Variants of a minibinder against a DGQHR domain-containing protein

The target is a DGQHR domain-containing protein from Bacilli.

Target sequence: MLSLHDIFEIKQTNNNNYIAYFSKIKSKELIKYAQTIRLHESETAVQRFLDENRAENIAKYFEKEDAIFPTPIILSLNTDLMVDYNHKERTMIIENDENLLNDIDLPFSIIDGQHRVEGMKLFYERNHYSEKNIDIPIIIYLDADQVTSANIFVTINANQRPVDKSIIYELFGIMYNDSDIYTVQSFANQVVKLLNESELSPFKDSIRLLGRKVNGKEFISQGTIAKKIVERISTENNIIDDNLNLEKGIKLKPLKGKVFREYFKENRPDLVAKIIVNFFKAFSEVFNDIWNGENLITKKAIGFSGLMKLLDVIHEQENDLSYQHMNEIFHIMKKNNIDIESIFINKGSSESVANQIGKELIRIYKSLISH

Starting binder sequence: MEERLKELVRRVNAGELTVEDYWRAVDEMDEEVARAVPDPSESREARKKFRYMAMLIFLKFDF

Modelled complex:
């Protein structure tokens, strides 16, 4: 687990829309916990800001005994990975599950400072045995989505170099979906936004953005949902290629088992959101006691992940993905007198627990259908 | 524009139109938005806002 000490809360707005957390992190830990490639998945505007030699020059500078980095790295933390935050002791503990470290999705996304982190990463790749490990100042925003991150980025950089408003609008266009330019990540973020705002969604006003509980009923983070959508579109080895090919107008190859991939190719986040709403609305109504049960993991990240595994199989087996058909499926599952509630009484938080939940749900579903 | 989309929803639910008819009408209305806003950057933003609203309304269908 990563432990951050001496946390300072920084409140900059009257309505507390953005609370920032100032701290420090050792450079060796920073490169392990911060995602460098995926924060801004457009090769157009963001790549134009990257000097292909900037990371190289920073790596060379970092070799110096007197190297300093006075400007903080601005990070977004997925709060589903924040184990604890003690306000009194000013200590934040961040999950370091070995399964998460083997995934390409790390706890921190970089809002500003990409070149500095890339430069440090290059340095350690070239100097595996280096003992250099210095304090790097950081500012952490909780659950910042791509729009919020772009707004923070623009605000920080507006005073350092003149930026034409049309360039700013182009960056927002890349970050938000349009018919010509989108990424796997921006597509998933659009689906999450639809889930949070749709009147029929069981997730309406219930997704944590910026780590805050605005309505008091938030139970899952944006990062958690977005990750599970991305996993159903592409693989960690293909995400970069998919984004590049899509931008170039090159037809994307099918990937087996990626149930949302064809909707991604067609730029239909509405269809993905509709399928998810149909599934979870039907589940929440038929299994209301399980959905609203105290001490059940149904609304936790692992419960969500497990249910999404059942959705994968239903999507592959069924021609009808309507709410009504989802409702019929769940009624048949409930009528069979299977103790489905016990599946959601679990004591783990790992993806292996989510796999067990999924396997049990799929077994029940398949036992009740012919073919 | 929201009222026009809500009427399309009613007609789809009544069986008078298909889901394809809804999205075809959305595409036509999207072109109306493009013509109403001459600045390319502002037009793009207005069209995104319109299409997002159309997606939210689509999610209200009982399909």

All structures and binding effects described here are computed predictions, and experiments might give different results.

The first mutant changes F to L at position 58 of the starting binder, which serves as the current lead. F58 lies in the binder's third helix, against target D270, L271 and K274. With this mutation, the design is predicted to rank far below the current lead as a binder. No reliable bound arrangement emerges, suggesting that a smaller aliphatic side chain cannot replace the broad aromatic ring. F58 stays.

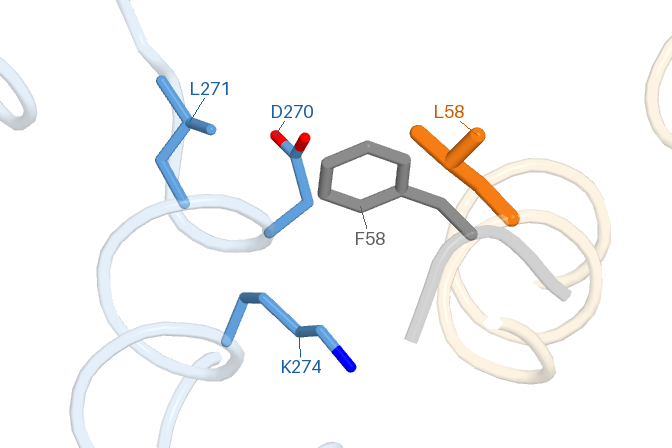
F to L at binder position 58, with the old side chain in gray, the new one in orange, and target D270, L271 and K274 in blue. The close-ups each come from a single predicted structure, whose polar contacts are dashed; some don't hold up in repeat predictions, and the text doesn't count them.

The next mutant combines R to K at position 44 with F to N at position 63. R44, in the third helix, grazes target D178, while the terminal F63 hydrogen-bonds through its backbone to target N278. On this prediction, the pair would leave binding about the same. K44 rests against target D180, and N63 keeps the backbone bond, which presumably does not require an aromatic side chain. Neither mutation is carried forward.

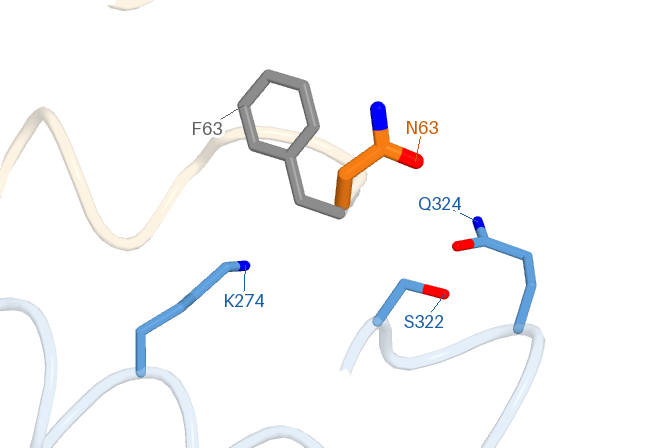
F to N at binder position 63, with target K274, S322 and Q324.

L to I at position 59 is paired with F to Y at position 61. L59, in the third helix, contacts target L194, S198, A273 and K274, and both it and the loop residue F61 make backbone hydrogen bonds to K274. Versus the current lead, this mutant is predicted to be a much weaker binder, and it is dropped. I59 keeps its backbone bond but packs against target L194, D270 and A273. Y61 only brushes target L200 and K274, and binder F63 loses its bond to target N278. Branching near the helix backbone may displace the binder's tail, although either mutation could be responsible.

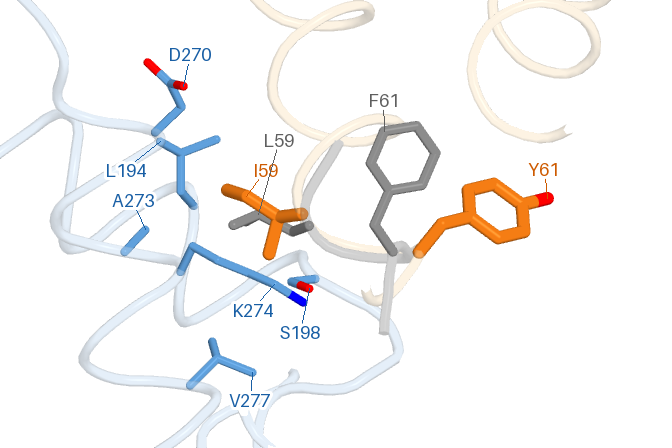
L to I at binder position 59 and F to Y at 61, with target L194, S198, D270, A273, K274 and V277.

Another mutant carries F to H at position 58 and D to G at position 62. F58 covers target D270, L271 and K274, whereas D62, in the terminal loop, scarcely reaches target Y323. In the model, the pair seems to hurt binding severely and is not kept. The binder cannot be placed with confidence. Loss of the nonpolar ring is a plausible cause, though glycine may also loosen the loop.

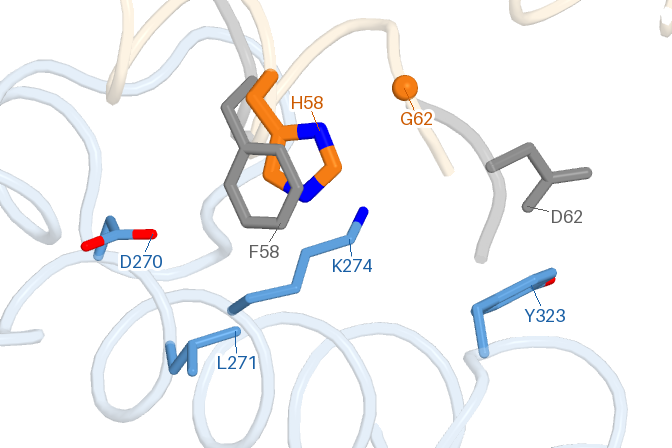
F to H at binder position 58 and D to G at 62, laid onto the earlier design's pose, with target D270, L271, K274 and Y323.

The next mutation is Y to F at position 52, in the third helix. Y52 lies against target Q190, K193, L194 and E197, and hydrogen-bonds to E197 and the K193 backbone. As computed, the mutation appears to boost binding, and this mutant becomes the current lead. F52 gives up both bonds and the Q190 contact but retains the other packing. Elsewhere, binder R44 gains packing and a hydrogen bond with target D178, binder K48 meets target N177, and binder L59 leaves target S198. The hydroxyl's bonds may not have repaid the cost of removing it from water.

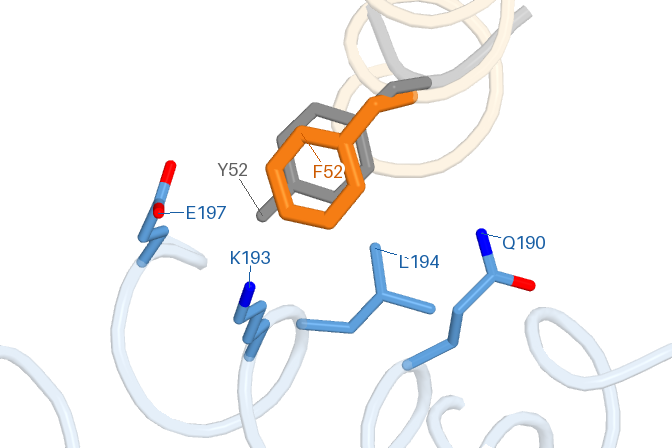
Y to F at binder position 52, with target Q190, K193, L194 and E197.

On this background, F to H at position 58 is tested alone. F58 now touches target D270 and L271. With histidine, the design is expected to bind far less well than the current lead, which is retained. H58 hydrogen-bonds to target D270, but binder K48 loses target N177, and binder F63 loses its backbone bonds to target K274 and N278. A polar bond apparently cannot make up for the phenyl ring's packing.

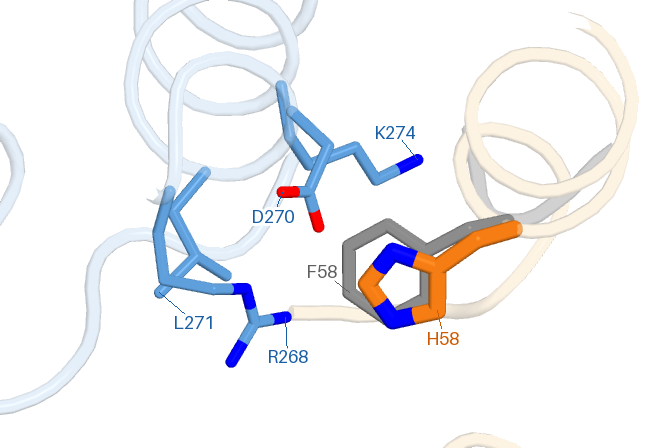
F to H at binder position 58, with target R268, D270, L271 and K274.

M to Q at position 55 is combined with F to K at position 58. M55 contacts target L194, P269 and D270, one helical turn from where F58 meets D270 and L271. On this prediction, the pair would make binding much weaker, and it is discarded. The modelled complex is too uncertain to assign contacts. Although lysine could in principle pair with D270, this patch probably needs nonpolar cover.

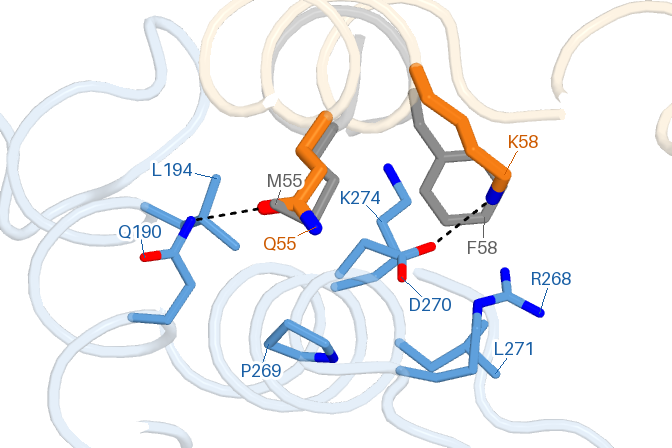
M to Q at binder position 55 and F to K at 58, with target residues including L194, P269, D270 and L271.

The next mutant changes K to F at position 60, where the end of the third helix makes glancing contact with target L200. Versus the current lead, it is predicted to be by far the weaker binder and is set aside. No dependable pose is obtained. Phenylalanine would seem to suit a neighboring leucine, so the contacts do not explain the result.

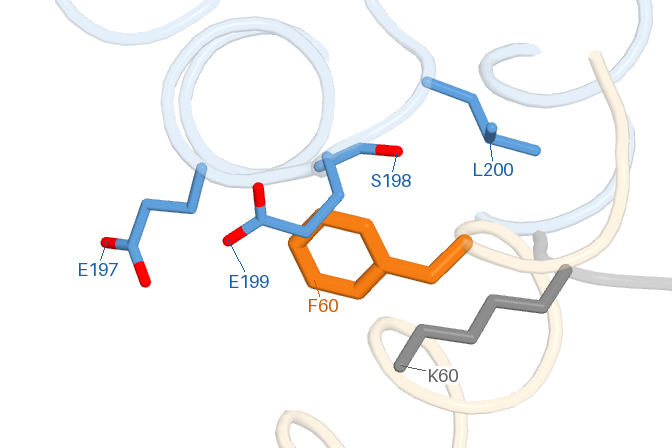
K to F at binder position 60, laid onto the earlier design's pose, with target E197, S198, E199 and L200.

F to E at position 52 comes with L to R at position 56. F52 rests on target K193, L194 and E197, and L56, a turn along the helix, on L194, E197 and S198. The pair seems to hurt predicted binding badly and is not adopted. The binder finds no well-defined position, possibly because two charged groups replace the hydrophobic cover over target L194. Their separate effects are unknown.

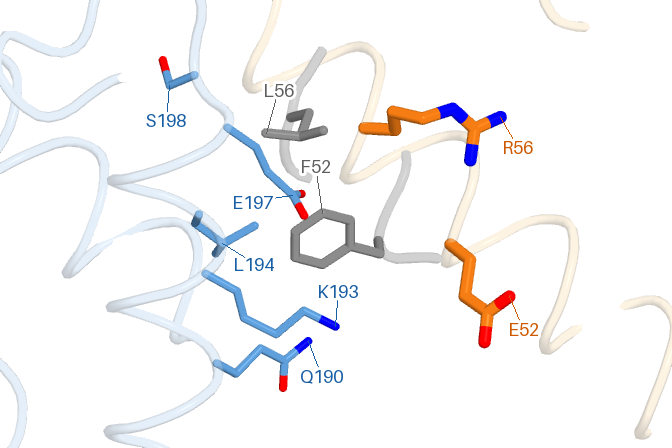
F to E at binder position 52 and L to R at 56, with target Q190, K193, L194, E197 and S198.

Another mutant joins F to L at position 58 with D to N at position 62. F58 lies against target D270 and L271, while D62 has no persistent partner. As modelled, the pair appears to compromise binding heavily, leaving the current lead in place. No convincing complex forms. Leucine alone had a similar effect on the starting design, so it is the likelier cause.

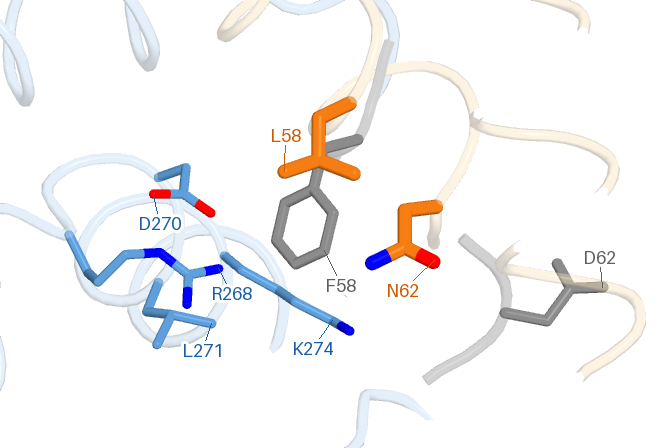
F to L at binder position 58 and D to N at 62, with target R268, D270, L271 and K274.

F to D at position 58 replaces the same ring over target D270 and L271. With aspartate, the binder likely ranks far below the current lead in predicted affinity, and F58 again stays. The binding mode is unresolved. Aspartate removes most of the packing surface and may also repel D270.

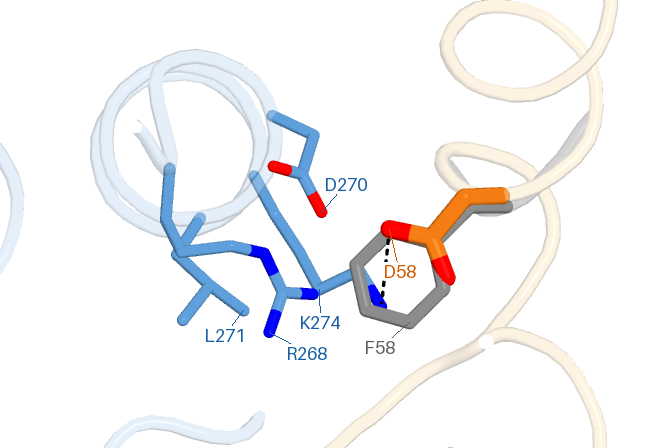
F to D at binder position 58, with target R268, D270, L271 and K274.

L to M at position 59 is paired with F to L at position 63. L59 touches target A273 and K274. Both binder residues hydrogen-bond through their backbones to K274, and F63 also to target N278. On this prediction, the pair would weaken binding, so it is not kept. M59 retains its bond and contacts target L194 and A273, but L63 has no lasting contact. Release of the tail may explain the decline, whichever mutation causes it.

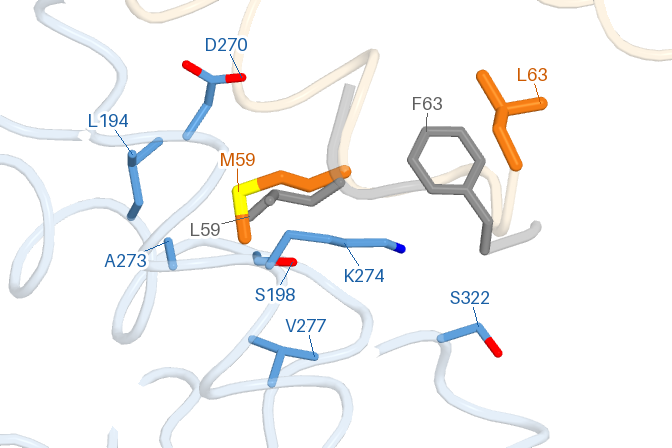
L to M at binder position 59 and F to L at 63, with target residues including L194, A273, K274 and S322.

The next mutant has W to D at position 23 and F to Y at position 63. W23, in the second helix, leans on target D270, and the F63 backbone bonds to target K274 and N278. Versus the current lead, this is predicted to be about as good a binder, and the lead is unchanged. D23 forms a salt bridge with target R268, Y63 keeps only the K274 bond, and binder F58 gains contact with K274. The gains may offset the losses.

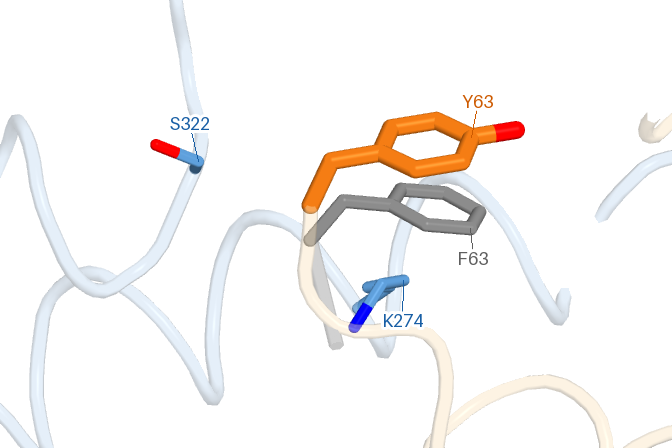
F to Y at binder position 63, with target K274 and S322.

S to E at position 41 is combined with K to Y at position 60, both in the third helix. S41 has no stable target contact, and K60 only skims target L200. In the model, the pair seems to help binding, and this mutant becomes the current lead. Y60 packs against L200, while E41 remains without a steady partner. Binder F63 gains packing on target K274, although binder R44 loses its bond to the target D178 backbone and binder K48 loses target N177. Covering L200 may help, but phenylalanine at 60 fared poorly, so a ring alone is insufficient. The tyrosine hydroxyl, E41 or both could make the difference.

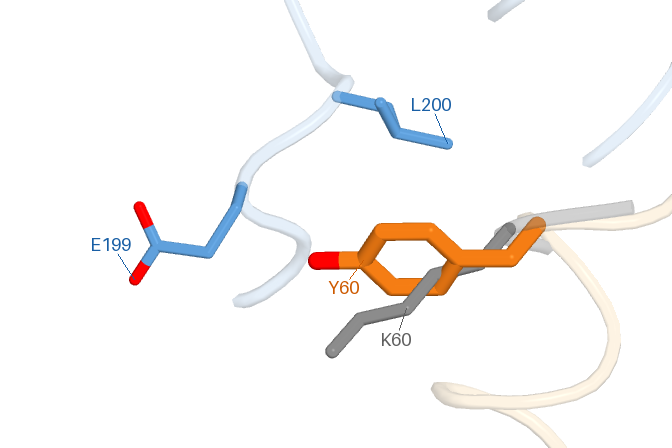
K to Y at binder position 60, with target E199 and L200.

R to Y at position 44 is tested with F to Q at position 61. R44 packs and forms a salt bridge with target D178, and the F61 backbone bonds to target K274. As computed, the pair appears to compromise binding greatly and is dropped. No trustworthy pose results. Tyrosine cannot keep the salt bridge, and glutamine may alter the loop, but neither effect is isolated.

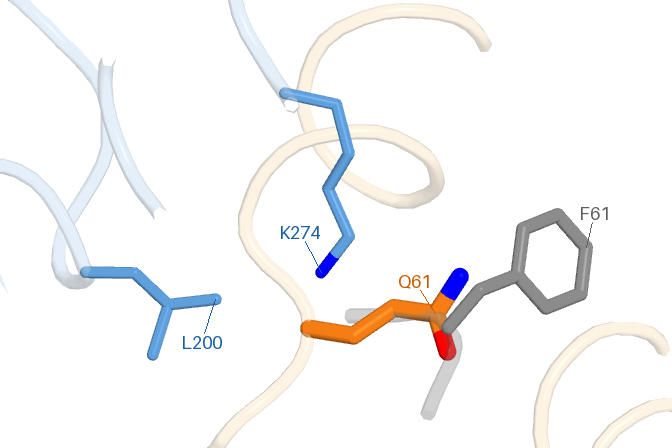
F to Q at binder position 61, laid onto the earlier design's pose, with target L200 and K274.

The best design overall carries S to E at position 41, Y to F at position 52 and K to Y at position 60. It is predicted to bind far better than the start, with a confidently modelled interface.

Final binder sequence: MEERLKELVRRVNAGELTVEDYWRAVDEMDEEVARAVPDPEESREARKKFRFMAMLIFLYFDF

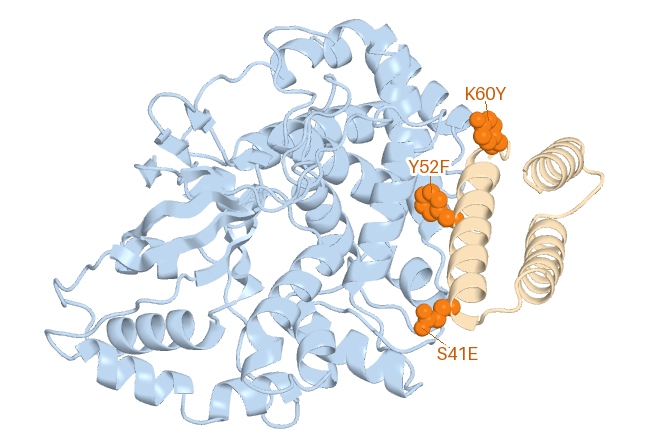
The final complex, with the target in pale blue, the binder in pale orange and the side chains that differ from the start as orange spheres.

For this target, the predictions favor a hydrophobic helix face, with binder F52, M55 and L56 around target L194, F58 over target D270 and L271, and L59 against target A273 and K274. The clearest preferences are for phenylalanine, over tyrosine at 52 and over leucine, histidine or aspartate at 58. Beside target L200, they favor Y60, tested only with E41, and disfavor phenylalanine introduced alone.

At the edges, the predictions are consistent with a basic residue at binder position 44, near target D178 and D180, and a tail whose backbone bonds to target K274 and N278. Binder positions 23 and 63 appear to tolerate some substitution. Paired mutations argue, less directly, against polar or charged residues at 52, 55 and 56, and against replacing L59 or F61. Although charged target residues line this site, the predictions favor preserving nonpolar packing at its center over trading it for polar bonds.